Client: The target is carbon monoxide dehydrogenase from Pseudomonadota: MELQDEIRINAPRERVYAALNDPEILKEAIPGCEEITKTTDTDLEAKVSLKVGPVKAKFNGKVKLDPSQAPERFSLTGEGTGGPAGFAKGGADVELEEDGDATILRYTAKADIGGKLAQLGSRLITGTAKKLAGTFFTRFAAAVEDADAKT

The starting nanobody, numbered sequentially along its chain, is: EVQLVESGGGLVEAGGSLRLSCVASGLTSSIHTLAWFRQVPGQEREFVSHIELDDGETYYADSVKGRFTISRDNAKNAMYLQMNELKPDDTAVYYCAAFENSDYDYYNNYARIFWGQGTQVTVSS

A model of the two together, with the target as the first chain:
Amino acid sequence: MELQDEIRINAPRERVYAALNDPEILKEAIPGCEEITKTTDTDLEAKVSLKVGPVKAKFNGKVKLDPSQAPERFSLTGEGTGGPAGFAKGGADVELEEDGDATILRYTAKADIGGKLAQLGSRLITGTAKKLAGTFFTRFAAAVEDADAKT
Amino acid sequence: EVQLVESGGGLVEAGGSLRLSCVASGLTSSIHTLAWFRQVPGQEREFVSHIELDDGETYYADSVKGRFTISRDNAKNAMYLQMNELKPDDTAVYYCAAFENSDYDYYNNYARIFWGQGTQVTVSS
């Protein structure tokens, strides 16, 4: 499964990059996120409750960030497990381009879905993933823009 | 033991209607959702609709929204799919499914899906 999109965020690139590393902003932005903790500068753990069509599951997610080309590019890899309910493995590449005082965020994400979730068919899975990504970036942009407005 | 038995399939002309039934037995309190899926041989299974057992909220795939209606009768432990304005593309084996999920423990989370045997729906052009 593969997704890609771009969004414009009314905040400087340095603020957008900082927010991508801020657990409080991420907790607010990630749909169904109940807990998120940075375990190191590049490792995060999250607990997420998700609904994929008729499947309801709680997942423990682990994410590793690769900031080696920050702040222009930034990648992550991760996996989420919900025991017998299923698993997801994947990654994302994010590009941040300055546009005056704003930032253009472009992402490409890929994921492999297994377990009981895979029985639901790729159309439902991809549609759900698109909705989750859209919700995340809408909430993320709003949180970043609100924080930037107060500086 | 959860058992699901579908009925009501058949041959119908395009534009016609059919009503599918699913009689469920052995449902436990951890079954939270009943659903309809369909499958054409050689293709992956496709979600059609589901209904929540606790509040009756319904959900539909975009391809059937406005034409299909899911409902249930708690007294009979039955679920129905009313299919109107049928199209040849609706031709498939239709499966009833029951969903059991735990949402109490991130490490012992589980999902079980119980499938019926299926009923054939054929829509002629």

Consultant: All structures and binding changes here are computed predictions, not laboratory measurements.

Client: Where does D103N/N109A stand relative to the start?

Consultant: Level with it in predicted binding, so neither substitution stays. In CDR3, position 103 makes no steady contact either way. A109 gives up asparagine's hydrogen bond to the target's K58 backbone, which seems dispensable.

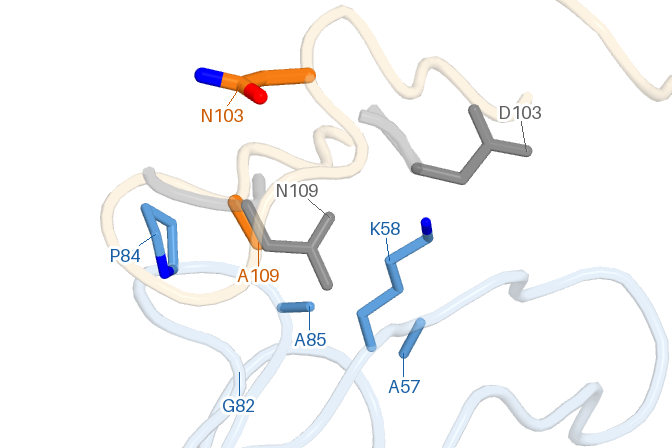
D103N/N109A near target K58 and G82, with old side chains gray, new ones orange and target residues blue. Throughout, dashed lines are the polar contacts of just the one model drawn; the text follows the consensus of the predictions, so the two can differ.

Client: Does Y59N/S102F/Y110F make the binder less sticky?

Consultant: No, it is predicted to be about equally sticky, and the start stands. N59 in CDR2 loses tyrosine's hydrogen bond and packing with target K51. In CDR3, position 102 stays out of contact and 110 still only grazes target P84.

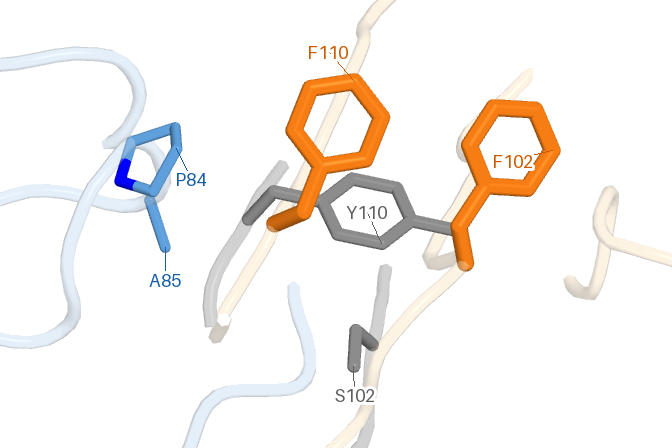
S102F and Y110F, with target P84 and A85.

Client: Is binding preserved with A111L?

Consultant: Preserved and improved, by prediction, making this the current lead. Alanine in CDR3 touches only target A85. Leucine also reaches V55 and K116, and its backbone hydrogen-bonds to K116. The larger nonpolar side chain probably fills space that alanine leaves empty.

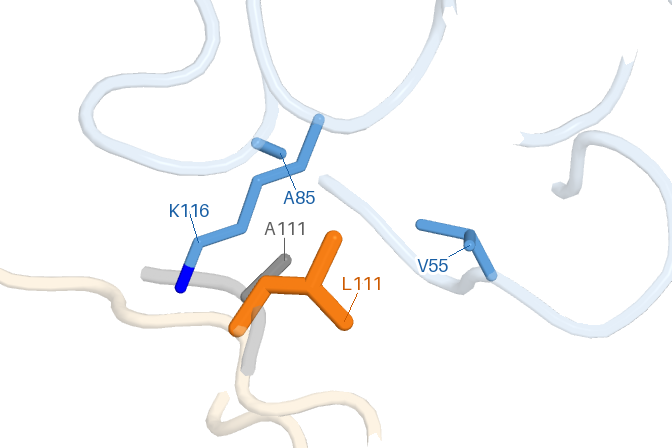
A111L beside target V55, A85 and K116.

Client: Does Y59H/Y106F strengthen or weaken the complex?

Consultant: Neither, in the prediction, so the current lead stands. H59 loses a faint contact with target K51. F106 in CDR3 loses the hydroxyl's bond to target E34, but keeps its packing around K58 and F59 and adds a backbone bond to N60. The hydroxyl appears expendable.

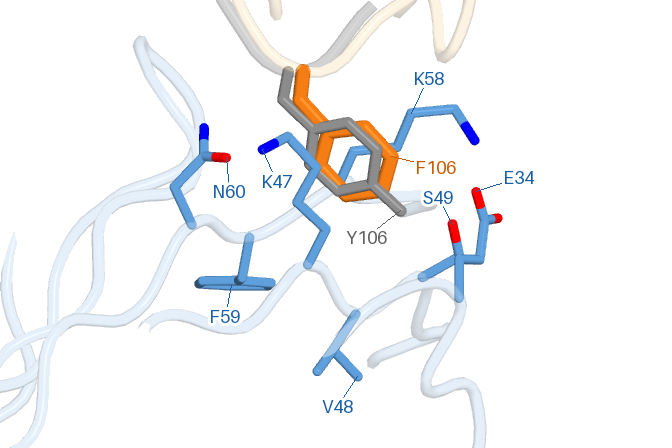
Y106F against target E34, K58, F59 and N60.

Client: Where does T33R/N101V/L111F stand?

Consultant: Far behind the current lead in predicted binding. R33 in CDR1 bonds to the target's P54 backbone but brings positive charge close to K56. V101 in CDR3 loses a bond to the K56 backbone, while F111 keeps leucine's contacts. Repulsion and the lost bond are plausible causes, though neither is isolated.

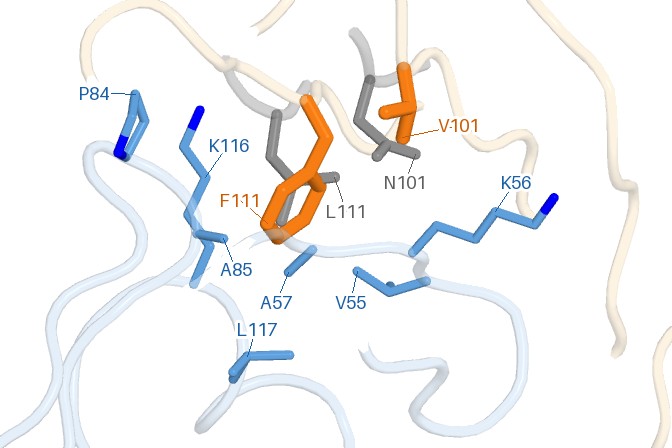
N101V and L111F near target V55, K56 and K116.

Client: Is the binder less sticky with T33S/Y59K/L111N?

Consultant: Yes, less sticky by prediction. S33 hardly reaches target P54, and K59 has no steady contact. N111 bonds to the target's K56 backbone but gives up V55 and K116. Since earlier substitutions at 59 are tolerated, I suspect the lost packing at 33 and 111.

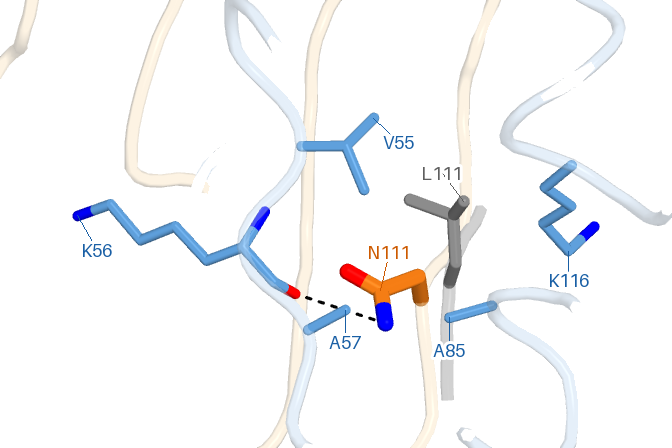
L111N with target V55, K56, A85 and K116.

Client: Does binding hold up with H32Y/N108Y?

Consultant: It holds and is predicted to improve, so this becomes the current lead. Y32 in CDR1 keeps histidine's packing on target K56 and adds bonds to the P54 and K56 backbones. Position 108 in CDR3 goes from no steady contact to lying against target A57, F59, F87, K116 and L117, with hydrogen bonds to K58, K116 and L117.

Tyrosine's ring and hydroxyl suit a nonpolar patch edged by backbone groups, although the two substitutions share the credit. Binder Y106 also shifts, leaving target E34 to pair backbones with K58.

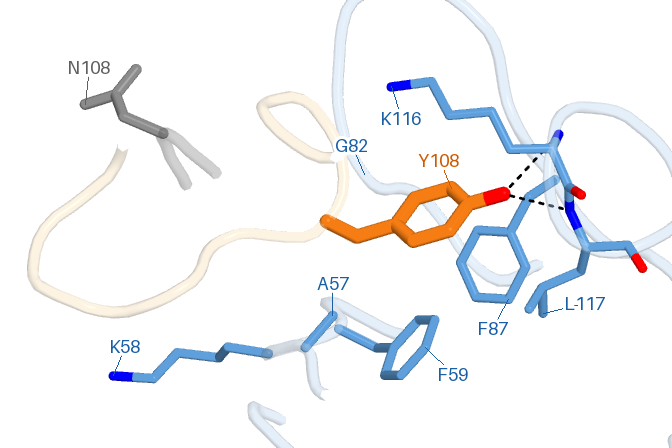
N108Y among target A57, F59, F87, K116 and L117, with the old binder laid onto the new pose.

Client: What does Y106V/I113R do to the complex?

Consultant: It greatly weakens it in the prediction, leaving no reliable binding arrangement. In the current lead's CDR3, Y106 rests on target K56 and I113 on K116. Valine may be too short, and arginine may repel K116, but both explanations are inferences.

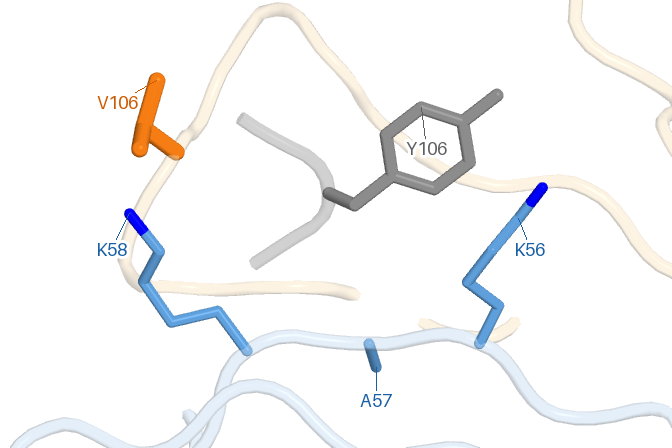
Y106V near target K56, A57 and K58, with the mutant laid onto the earlier design's pose.

Client: How does T33S/Y59T/F99P compare with the current lead?

Consultant: It falls behind in modelled binding, and the binder shifts. S33 trades packing on target P54 for a bond to its backbone, and T59 loses K51. P99 in CDR3 keeps target P54 and V55 but misses L120, suggesting that phenylalanine's reach helps seat the binder.

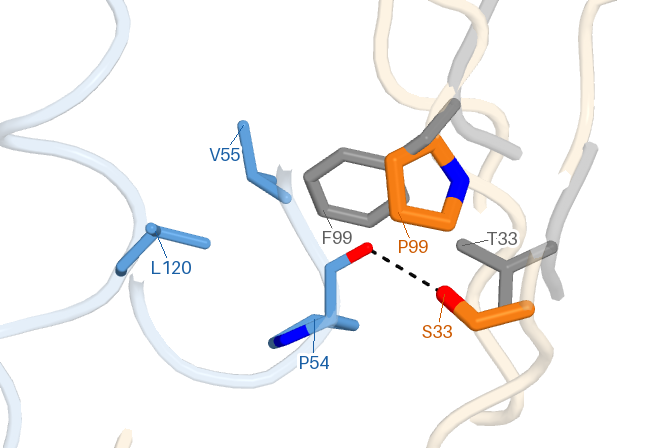
T33S and F99P with target P54, V55 and L120.

Client: Does D105Y/Y106S reduce stickiness?

Consultant: Yes, predicted stickiness drops. Position 105 in CDR3 only brushes target K58 either way. S106 loses both the K56 packing and the K58 backbone pairing, and binder Y108 loses its hold on A57, K58 and F59. The ring at 106 may brace this stretch of loop.

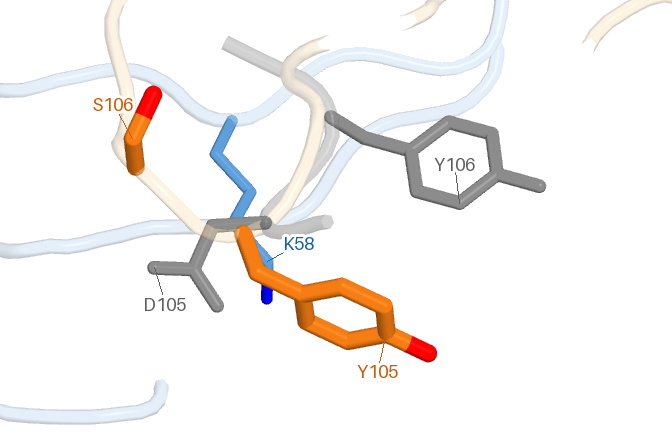
D105Y/Y106S near target K58, with the old binder laid onto the new pose.

Client: Is binding preserved with Y106R/Y107W/Y110H?

Consultant: No, it is predicted to be reduced. R106 and H110 make no steady contact. W107 spreads from target K58 onto E34, K47, V48 and F59, but binder Y108 leaves A57. The broader packing apparently cannot make up for the contacts lost around it.

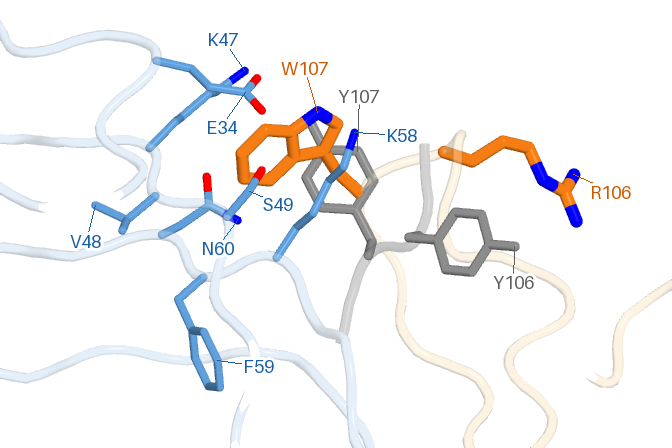
Y106R and Y107W near target E34, K47, K58 and F59.

Client: Is the complex stronger or weaker with Y106D/Y108R/L111E?

Consultant: Much weaker, as computed. D106 only grazes target K58, and R108 loses all of tyrosine's contacts. E111 keeps target V55 and its backbone bond to K116, but no longer packs against that lysine. Charged side chains seem poor replacements for these packing residues.

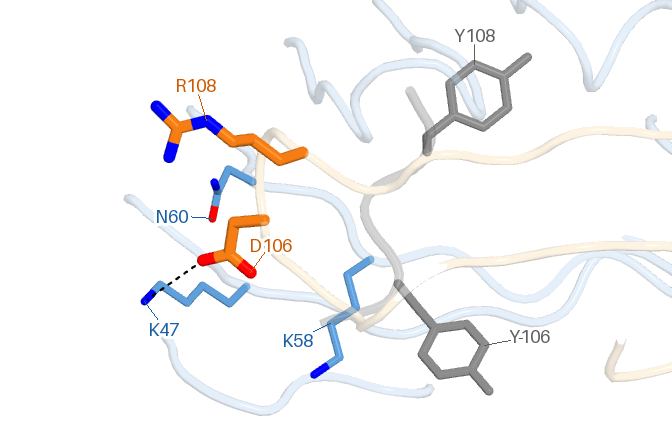
Y106D and Y108R near target K47, K58 and N60, with the old binder laid onto the new pose.

Client: Where does H50N/Y59H/Y110L stand?

Consultant: Far behind the current lead, by prediction. N50 in CDR2 keeps target P54 but loses histidine's K51 bond and G53 packing. H59 now bonds to K51, and L110 touches P84. Binder Y106 also loses its backbone pairing with K58. Earlier tolerance at 59 and 110 points tentatively to H50N.

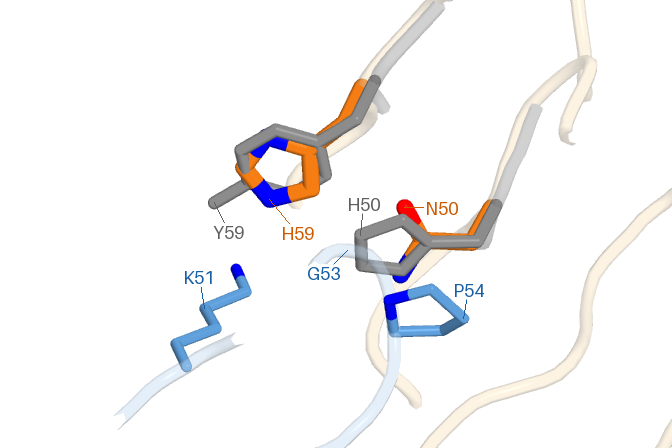
H50N and Y59H beside target K51, G53 and P54.

Client: Does F99Y/Y107F/Y108E leave the binder less sticky?

Consultant: Yes, far less in the prediction, with no dependable bound structure. Glutamate removes the ring that lies against target F59, F87 and L117, the likeliest cause. Y99 also adds a hydroxyl where phenylalanine meets nonpolar P54, V55 and L120, while F107 removes one near K58.

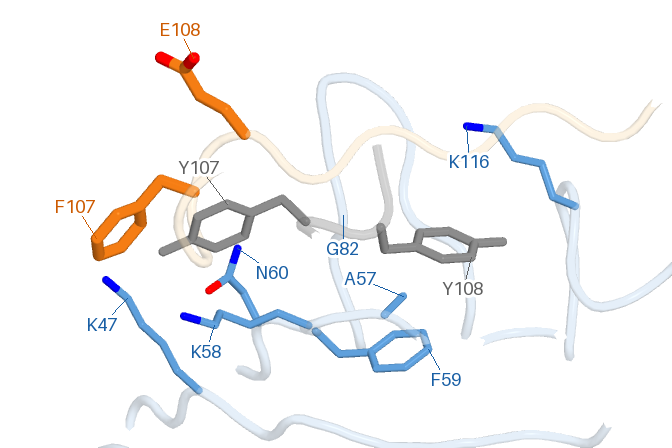
Y107F and Y108E near target A57, K58, F59 and K116, with the mutant laid onto the earlier design's pose.

Client: Is binding preserved with S102T/Y107D/N109S?

Consultant: Preserved and improved, by prediction, so all three carry forward. T102 remains out of contact, S109 keeps the backbone bond to target K116, and D107 only skims K58 and N60, where tyrosine packs on K58. Binder H50 gains a bond to the target's G53 backbone. Negative charge may suit the nearby lysines, but the contacts do not clearly explain the gain.

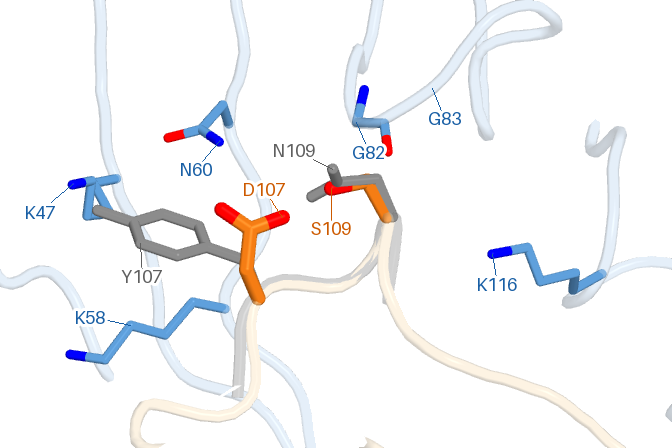
Y107D and N109S near target K47, K58, N60 and K116.

Client: Which design is best overall?

Consultant: H32Y/S102T/Y107D/N108Y/N109S/A111L, predicted to bind far better than the start, with a confidently modelled interface: EVQLVESGGGLVEAGGSLRLSCVASGLTSSIYTLAWFRQVPGQEREFVSHIELDDGETYYADSVKGRFTISRDNAKNAMYLQMNELKPDDTAVYYCAAFENTDYDYDYSYLRIFWGQGTQVTVSS

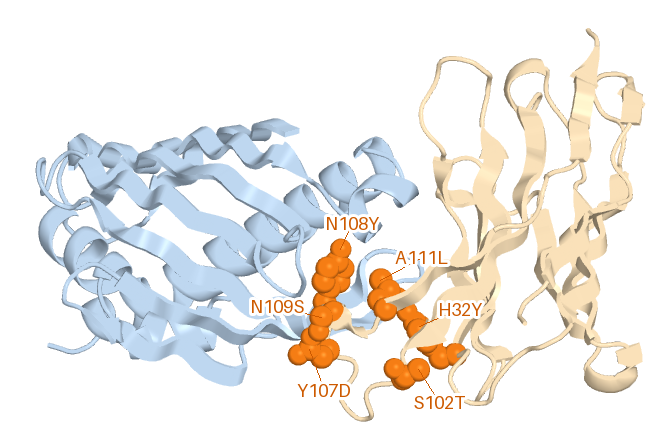
The final complex, with the target pale blue, the binder pale orange and side chains that differ from the start as orange spheres.

Client: What does this target want from a binder?

Consultant: The predictions favor nonpolar packing backed by hydrogen bonds to the target's backbone. In CDR3, that means tyrosine at 108 against target F59, F87 and L117, leucine at 111 against V55 and K116, and aromatic rings at 99 and 106. Binder Y32, T33 and H50, with framework F37 and F47, surround target P54. Acidic side chains suit the rim, where binder E52, D105 and E46 pair with target K56, K58 and R123.

Binder positions 59, 102, 103, 109 and 110 look more forgiving. The predictions discourage small or charged replacements at 99, 106, 108 and 111, and positive charge near target K56 or K116, although these warnings all come from mutants with several substitutions.